The target is arsenate reductase from Pseudomonadota, with the sequence: MDLTLWHNPRCSKSREAGKLLADRGVAHAIRLYLKEPPSAEEVMGLANRIGRPVSEIVRTKEKAYRALGLAAADDAALAMAISETPVLLERPILDDGRRAVIGRPPEDILTLN

The starting design is an antibody Fv, numbered sequentially along each chain: VH: QVQLQESGPGLVKPSETLSLTCTVSGFSVSRSAVHWVRQAPGKGLEWLGVIIGLRNTKYNTPFTSRLTISVDTSKNQFSLKLSSVTAADTAVYYCARSLTTYLPHWGQGTLVTVSS VL: EIVLTQSPDFQSVTPKEKVTITCRASQSDDINIHWYQQKPDQSPKLLIKHDSTLESGIPSRFSGSGSGTDFTLTINSLEAEDAATYYCQQSDKYPVTFGQGTKLEIK

The predicted pose of the binder on its target:
């Protein structure tokens, strides 16, 4: 399986997830999603692989969340909002293309077999 | 539907090992994090530790020398062992499951009394 | 370790009143606060996840808010069945921590 870490290097939990993988010698690609934003389709795919609605992979504390009125938004609207404003994406996420796990706390990425 | 159920002896003598089992159904043990939390009578909730997937454990600092959490996948059972118990270990013990940062599924709890 | 401090420890309340419980975190490390209700001789029950998201099946009189280090649980128009102990919790950083609890009783 090809592993991808959805990563924000300014986020301590995202850096800790990267360190966990490195310490275990686990090969993976890095997706710098702030520089290469996901499409709405990619966001929907991530949510599906995690097995949770898009509302559980959006960062509700970002100023953009309130500014865009996202509390009332459905999954499609949330996926579009994340695509257009990628700071809204929860991180880190470890993704093997079939399943994905949010690393909060970072050690939870270890449930990805 | 997700279920968790704690079991084990209700009475343990001081200095001995407290041993509990959490029997689970409705989710994959290899793809989950299962936590143990206790509550002394009249007190708040105290997190003991977690097993993440099959082998990765984290223990709360006061318990690192006394606590072992493990899983038996063939029986869908999680185990807690707490050695060298004292009266301060008297509590209701819960197992709980998480997929993310919150704990939506809890067992009913089992009271363990540490007494001579 | 992130210490969660709730306020008040105890409150005697009248039905239909608005009740606010606070949870203060010792660090602002981009954490999410979850809220639980526990009735006597029962396990904790999840009410609010991720600061403000109501768990399925929980009455709309419950709401959550907060940011940084300061979080609140609000019960709008308290009902008699809401007499319980309430806990906040985080697990964005191990060890998982709970607030010390807030006990609500009906006058």
């Amino acid at each position: 399986m090809d592993l991808t870490l959805w990563h924000n290097p300014r986020c301590s939990k995202s850096r800790e997830a990267g360190k966990l993988l490195a310490d275990r010698g686990v090969a993976h690609a890095i997706r710098l999603y702030l520089k290469e934003p996901p499409s709405a389709e990619e966001v929907m795919g991530l949510a599906n692989r995690i097995g949770r609605p898009v509302s559980e992979i959006v960062r509700t504390k970002e100023k953009a969340y309130r500014a865009l009125g996202l509390a009332a938004a459905d999954d499609a609207a949330l996926a579009m909002a994340i695509s257009e404003t990628p700071v809204l994406l929860e991180r880190p996420i470890l993704d093997d293309g079939r399943r994905a796990v949010i690393g909060r706390p970072p050690e939870d990425i270890l449930t990805l077999n | 539907q997700v279920q968790l159920q704690e079991s084990g002896p209700g009475l343990v003598k001081p200095s001995e090992t407290l041993s509990l089992t959490c029997t689970v159904s409705g989710f994959s043990v290899s793809r989950s994090a299962v936590h143990w939390v206790r509550q002394a009578p009249g007190k708040g909730l105290e997190w003991l530790g977690v097993i993440i997937g099959l082998r990765n454990t984290k223990y709360n600092t006061p318990f690192t020398s006394r606590l072992t959490i493990s899983v038996d996948t063939s029986k869908n059972q999680f185990s807690l062992k707490l050695s060298s118990v004292t009266a301060a270990d008297t509590a209701v013990y819960y197992c709980a499951r998480s997929l993310t940062t919150y704990l939506p599924h809890w067992g009913q709890g089992t009271l363990v009394t540490v007494s001579s | 370790e992130i210490v969660l401090t709730q306020s008040p420890d105890f409150q005697s309340v009248t039905p239909k009143e608005k009740v606010t419980i606070t949870c203060r975190a010792s660090q602002s490390d981009d954490i999410n606060i979850h809220w639980y209700q526990q009735k006597p001789d029962q396990s904790p029950k999840l009410l609010i996840k991720h600061d403000s998201t109501l768990e399925s099946g929980i009455p709309s009189r419950f709401s959550g808010s907060g940011s940084g280090t300061d979080f609140t649980l609000t019960i709008n128009s308290l009902e008699a069945e809401d007499a319980a102990t309430y806990y906040c919790q985080q697990s964005d950083k191990y060890p998982v921590t709970f607030g010390q609890g807030t006990k609500l009783e009906i006058k």

Every structure and binding outcome described here is computed, and none has been measured.

The first trial, light D30K, is predicted to be strongly deleterious. In the starting design, light Asp30 of CDR-L1 forms salt bridges with target Arg59, Arg91 and Arg104, along with a backbone hydrogen bond to Arg104. With lysine there, the binder can no longer be placed on the target with confidence. A carboxylate suits a cluster of arginines, and lysine probably replaces that attraction with repulsion. The starting design is kept.

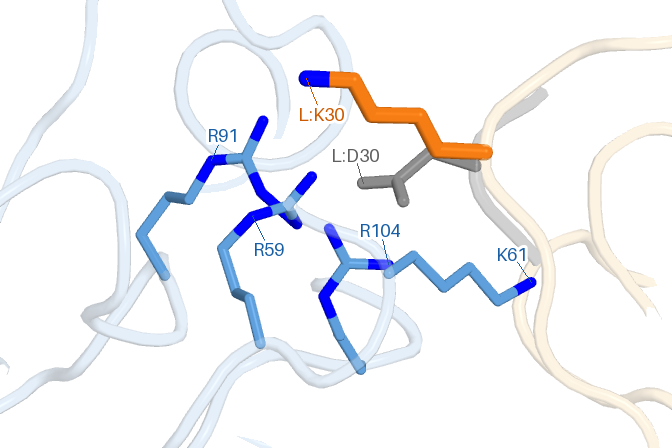
Light D30K laid onto the earlier pose, with the old side chain gray, the new one orange, and target Arg59, Lys61, Arg91 and Arg104 blue. The close-ups each come from a single predicted structure, whose polar contacts are dashed; only those that persist from model to model count as bonds in the text.

In the second trial, light K49H comes out behind the starting design in the prediction. Light Lys49, a framework residue, makes a salt bridge with target Glu56 while lying near the like charge of target Arg52. The histidine variant has no reliable bound arrangement. Histidine is shorter and mostly uncharged at neutral pH, so losing the attraction may cost more than easing the repulsion gains.

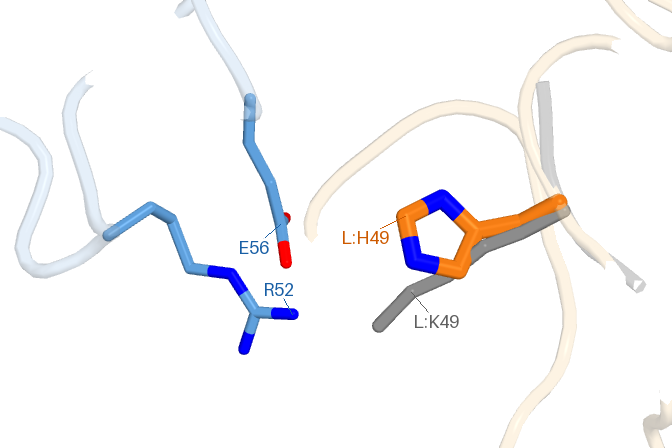
Light K49H, shown with target Arg52 and Glu56.

Heavy T100R, the third trial, is predicted to be beneficial. Heavy Thr100 in CDR-H3 only grazes target Arg104 and Asp108. The longer arginine forms a salt bridge with target Glu90, hydrogen bonds to the backbone of target Glu56 and rests against target Ile102. Meanwhile, light Asp29 loses its backbone hydrogen bond to target Lys13, and light Asp30 its salt bridges to target Arg59 and Arg91. The new contacts may outweigh these losses, although removing threonine could itself help. This variant becomes the best design so far.

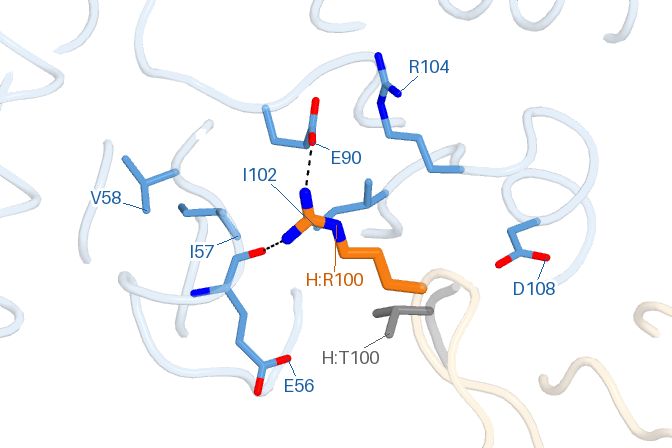
Heavy T100R, with target residues including Glu56, Glu90, Ile102, Arg104 and Asp108.

The fourth trial adds heavy N56S to that design and is predicted to be neutral. Heavy Asn56 in CDR-H2 lies against target Leu110, whereas the smaller serine only brushes Leu110 and target Arg24. This packing seems to contribute little, and the edit is not carried forward.

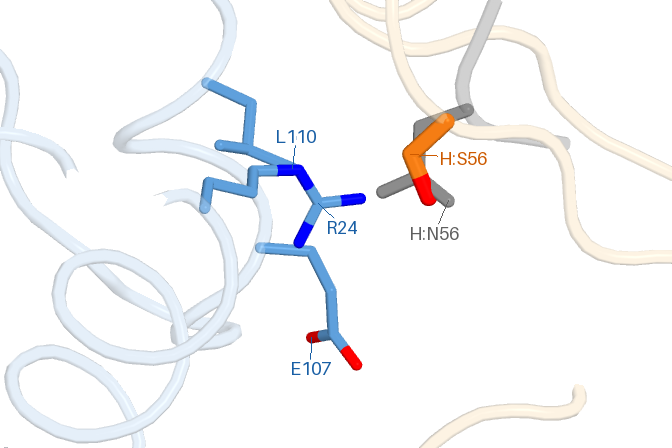
Heavy N56S, shown with target Arg24, Glu107 and Leu110.

With light D92W, the fifth trial comes out far behind in the prediction. Light Asp92 in CDR-L3 sits against target Lys13 in the best design so far, and in the starting design it also pairs with target Arg104. Tryptophan leaves the binding mode uncertain. A bulky, uncharged ring plausibly fits these basic surroundings less well than a small acid, and the aspartate stays.

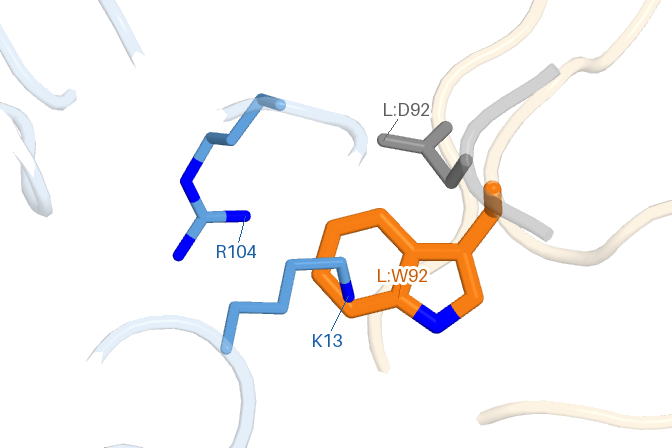
Light D92W laid onto the earlier pose, with target Lys13 and Arg104.

The sixth trial, heavy A33L/light N32Y, is predicted to be strongly beneficial. In CDR-H1, heavy Ala33 scarcely reaches target Asp108 and Thr111, while leucine packs against both. In CDR-L1, tyrosine likewise turns the glancing contact of light Asn32 with target Lys61 into packing. Elsewhere, heavy Arg100 and Tyr102 settle against target Glu56 and light Asp30 regains its salt bridge with target Arg59, though heavy Ser30 loses a backbone hydrogen bond to target Asn113. The larger side chains probably fill gaps at the interface, but their contributions cannot be separated. Both edits enter the best design so far.

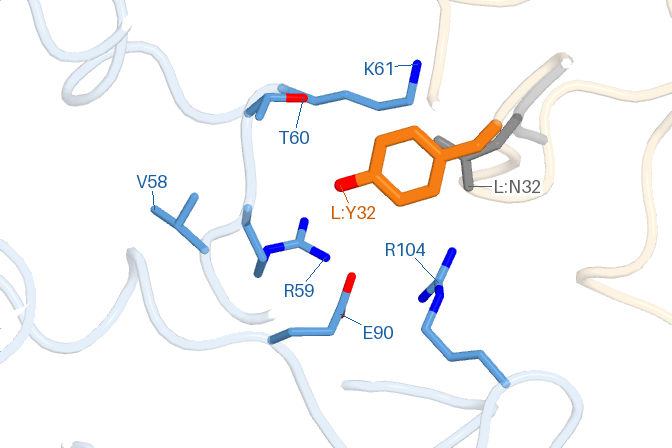
Light N32Y, with target residues including Arg59, Thr60, Lys61 and Arg104.

Heavy N56Q/light D29R, the seventh trial, comes out behind this new design in the prediction. Heavy Gln56 keeps the packing against target Leu110 and adds a hydrogen bond to target Arg24. In CDR-L1, light Asp29 has a backbone hydrogen bond to target Lys13, whereas arginine makes no lasting contact. Light Asp30 picks up a salt bridge and a backbone hydrogen bond with that lysine but lets go of target Arg59, and light Tyr32 gains packing against target Arg104. Extra positive charge near a basic patch may be unfavorable, yet either edit could be responsible. Neither is kept.

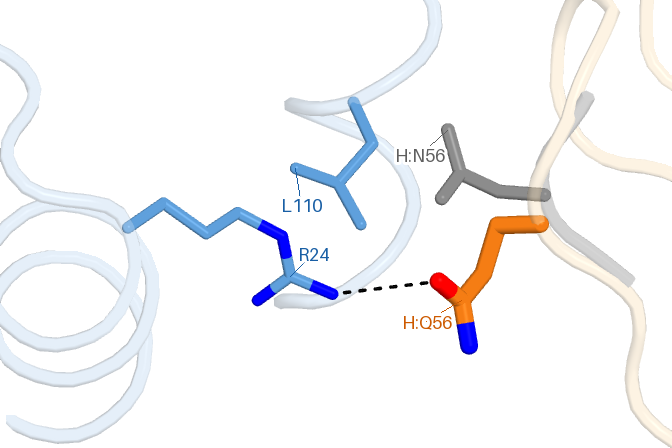
Heavy N56Q, shown with target Arg24 and Leu110.

In the eighth trial, light I31Y is predicted to be deleterious. This CDR-L1 position makes a backbone hydrogen bond to target Lys61 with either side chain, so the local contacts do not explain the result. Heavy Thr101 does lose its packing against target Arg104, which may reflect an indirect shift caused by the larger ring. Isoleucine is retained.

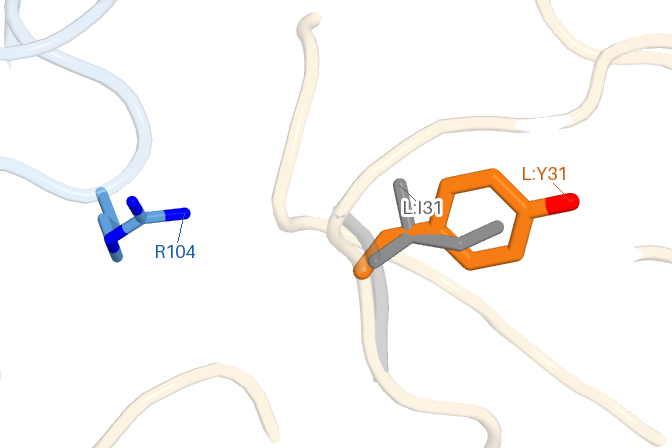
Light I31Y, shown with target Arg104.

The ninth trial, heavy Y102N, falls far behind the best design so far in the prediction. Heavy Tyr102 in CDR-H3 hydrogen bonds to target Arg52 and Glu56 and also leans on that glutamate. Asparagine holds no stable contact. The losses extend to the salt bridge between light Lys49 and target Glu56, and to the packing of heavy Ile52 and Arg100 against target Leu110 and Ile102, respectively. Tyrosine appears to offer reach and surface that a short amide cannot, and it stays.

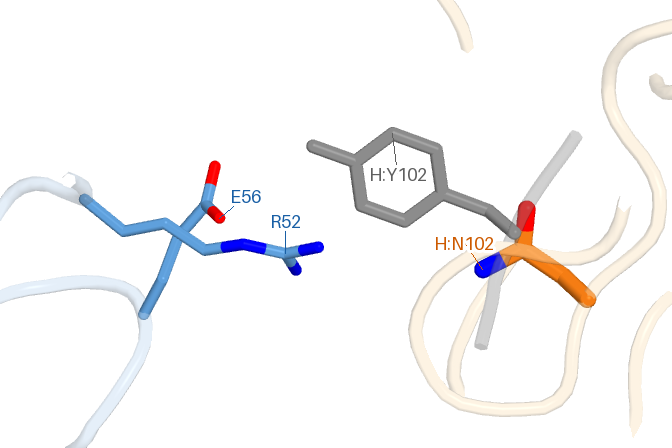
Heavy Y102N, shown with target Arg52 and Glu56.

Heavy L99D, in the tenth trial, is predicted to be strongly deleterious and is discarded. Heavy Leu99 of CDR-H3 only skims target Arg52, and aspartate, despite its complementary charge, finds no steady partner. Heavy Tyr102 stops packing against target Glu56, while light Tyr32 gains contact with target Arg104. These changes seem small for so large an effect. Leucine may help support the loop's shape in a way that a charged residue cannot.

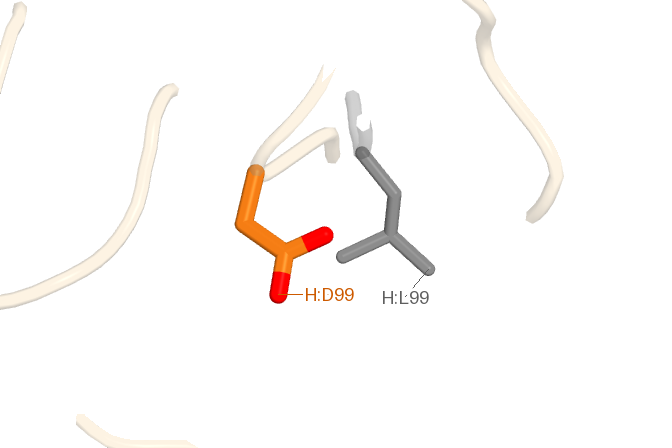
Heavy L99D, with the old binder laid onto the new pose and no target residue near enough to draw.

For the eleventh trial, light D51K, the prediction puts the variant far behind. Light Asp51 in CDR-L2 forms a salt bridge with target Lys61, and after the edit no dependable complex emerges. The likely reason is that an attractive pair becomes two neighboring positive charges. The aspartate is kept.

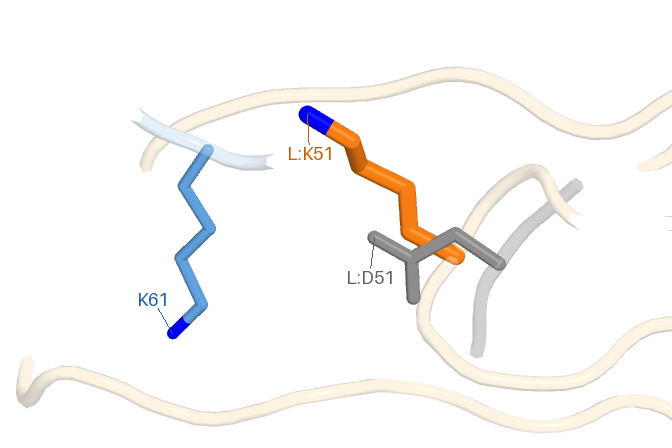
Light D51K, shown with target Lys61.

The twelfth trial, light K49N, is predicted to be deleterious. Asparagine gives up the salt bridge from light Lys49 to target Glu56 and makes no persistent contact of its own. Heavy Arg100 switches its salt bridge from target Glu90 to Glu56, heavy Tyr102 loses its packing there, and light Tyr32 comes against target Arg104. Together with the histidine result, this suggests that a long, positive side chain is useful here despite nearby target Arg52. Lysine remains.

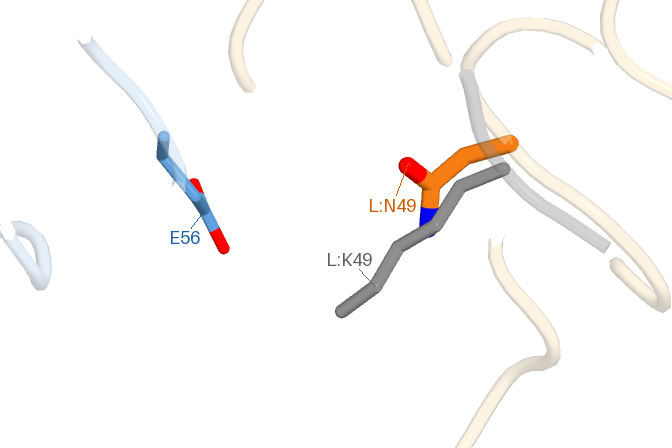
Light K49N, shown with target Glu56.

In the thirteenth trial, light Y32D comes out behind in the prediction and is set aside. Aspartate trades the packing of light Tyr32 against target Lys61 for a salt bridge with the same residue, while light Asp30 loses its bridge to target Arg59. A new ion pair need not be a net gain, since charged groups must shed water to meet. The ring's broad contact may simply be worth more.

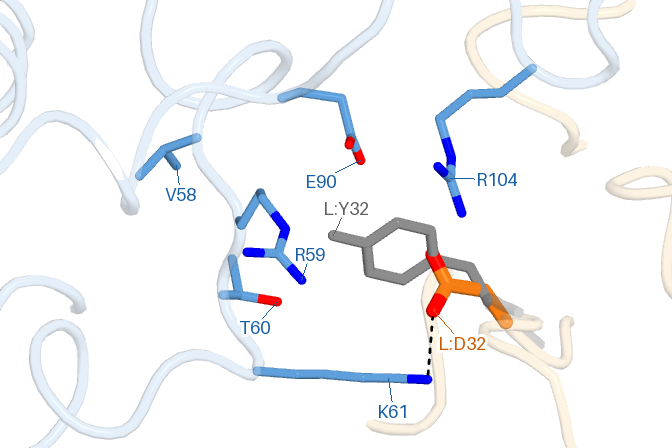
Light Y32D, with target residues including Arg59, Thr60, Lys61 and Arg104.

Heavy R100G, the fourteenth trial, is predicted to be neutral. The contacts of heavy Arg100 with target Glu56, Glu90 and Ile102 disappear, and glycine only lightly meets target Arg52, Arg104 and Asp108. The light chain may compensate, as its Asp30 gains a backbone hydrogen bond to target Lys13, its Asp92 packs against that lysine, and its Tyr32 meets target Arg104. The arginine's contacts thus look dispensable in this design, and the earlier gain may owe something to removing threonine. With no advantage for glycine, arginine is carried forward.

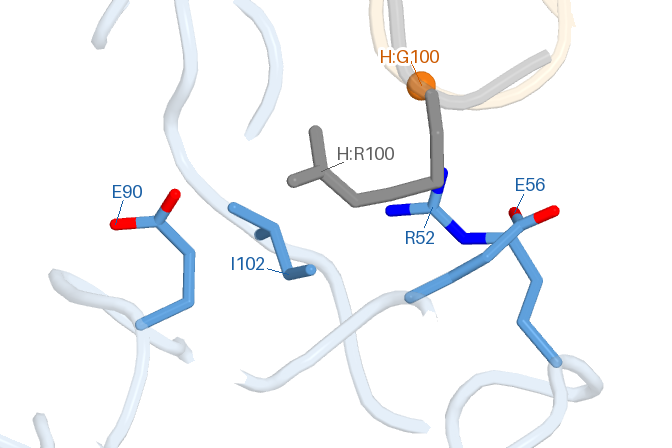
Heavy R100G, shown with target Arg52, Glu56, Glu90 and Ile102.

The fifteenth trial makes light D30Q, which is predicted to be strongly deleterious. Glutamine can form hydrogen bonds but cannot replace the salt bridges from light Asp30 to target Arg59, Arg91 and Arg104, and the variant's placement is unresolved. Since both a neutral and a positive replacement fare badly, the negative charge itself probably matters. Aspartate stays.

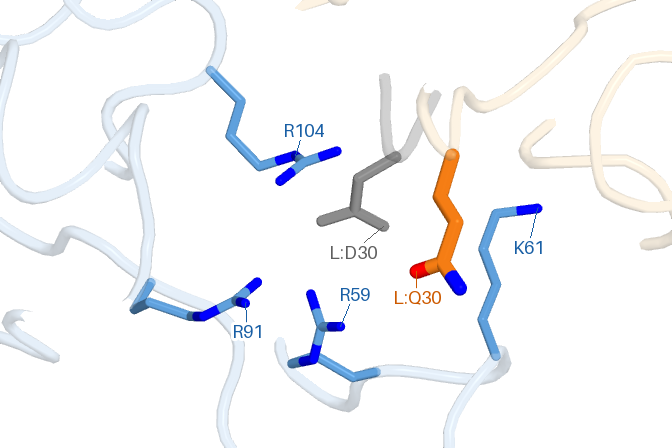
Light D30Q laid onto the earlier pose, with target Arg59, Lys61, Arg91 and Arg104.

With heavy R55G, the sixteenth trial comes out behind in the prediction and is not kept. Neither arginine nor glycine at this CDR-H2 position consistently touches the target, so the contacts offer no explanation. Greater loop flexibility or a change in overall charge might be involved.

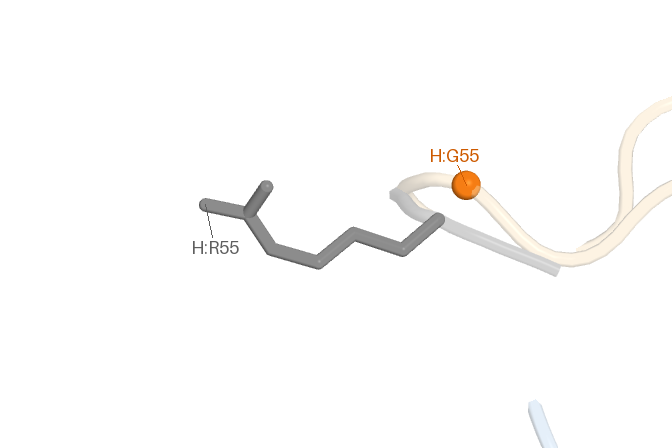
Heavy R55G, with no target residue near enough to draw.

In the seventeenth trial, heavy S98K is predicted to be beneficial. Heavy Ser98 in CDR-H3 has no regular partner on the target, whereas lysine reaches target Asp108 and forms a salt bridge. Light Tyr32 also gains packing against target Arg104, but that contact appears in several poorer variants too. The likelier source of the gain is the added ion pair, which sacrifices no existing contact at this position. The edit joins the best design so far.

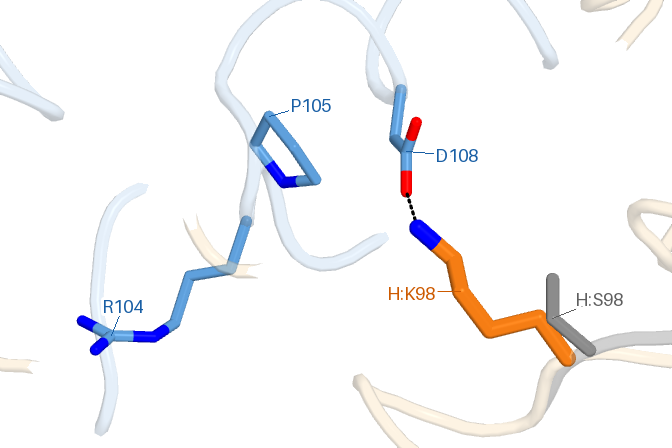
Heavy S98K, shown with target Arg104, Pro105 and Asp108.

Heavy T101Q, the eighteenth trial, comes out about level with that design in the prediction. Both threonine and glutamine at this CDR-H3 position pack against target Arg104. That arginine is no longer close to the like charge of heavy Arg100, but it also loses its contact with light Tyr32. The effects may cancel, and threonine is retained.

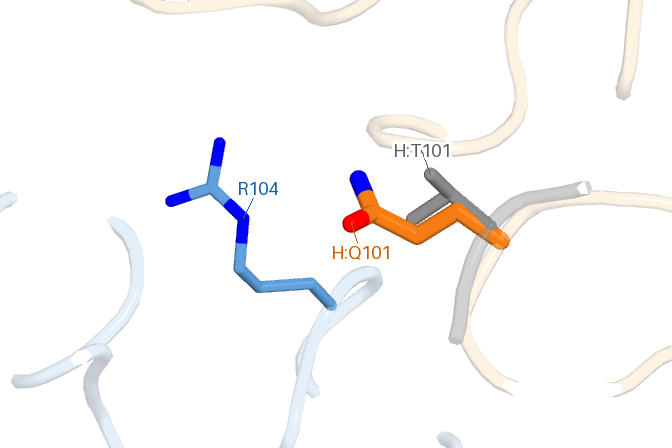
Heavy T101Q, shown with target Arg104.

The best design overall carries heavy A33L/S98K/T100R and light N32Y. It has a confidently modelled interface and comes out far ahead of the starting design in the prediction.

Its sequence is: VH: QVQLQESGPGLVKPSETLSLTCTVSGFSVSRSLVHWVRQAPGKGLEWLGVIIGLRNTKYNTPFTSRLTISVDTSKNQFSLKLSSVTAADTAVYYCARKLRTYLPHWGQGTLVTVSS VL: EIVLTQSPDFQSVTPKEKVTITCRASQSDDIYIHWYQQKPDQSPKLLIKHDSTLESGIPSRFSGSGSGTDFTLTINSLEAEDAATYYCQQSDKYPVTFGQGTKLEIK

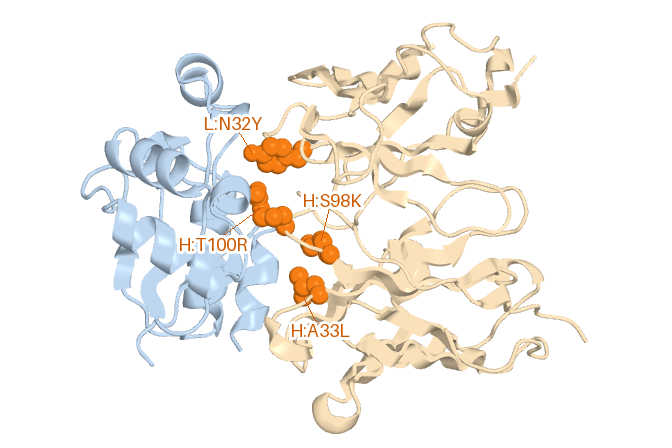
The whole final complex, with the target pale blue, the binder pale orange and the side chains that differ from the start as orange spheres.

Against this target, the predictions favor a binder that matches charge locally. The basic patch calls for acids on the light chain: Asp30 facing target Arg59, Arg91 and Arg104, light Asp51 facing target Lys61, and light Asp92 facing target Arg104. The target's acids suit long, positive side chains, with light Lys49 at target Glu56 and heavy Lys98 at target Asp108. Heavy Arg100 pairs with target Glu90, though glycine does about as well where tested.

The predictions also favor large side chains where they can pack. Heavy Tyr102 supplies both a ring and hydrogen bonding at target Arg52 and Glu56. Heavy Leu33 and light Tyr32, beneficial as a pair, lie against target Asp108 and Lys61, respectively, and in the final design that tyrosine also hydrogen bonds to the backbone of target Thr60. Heavy Ile52, heavy Lys58 and light Tyr94 engage the region around target Glu107, but no trial tests them. Heavy positions 56 and 101 each tolerate another neutral, polar residue.

The changes to avoid, by these predictions, are removing or reversing the key light-chain charges, exchanging heavy Tyr102 or light Tyr32 for a short polar residue, and putting tyrosine at light position 31. Residues with little direct contact also need care, since both aspartate in place of heavy Leu99 and glycine in place of heavy Arg55 are disfavored.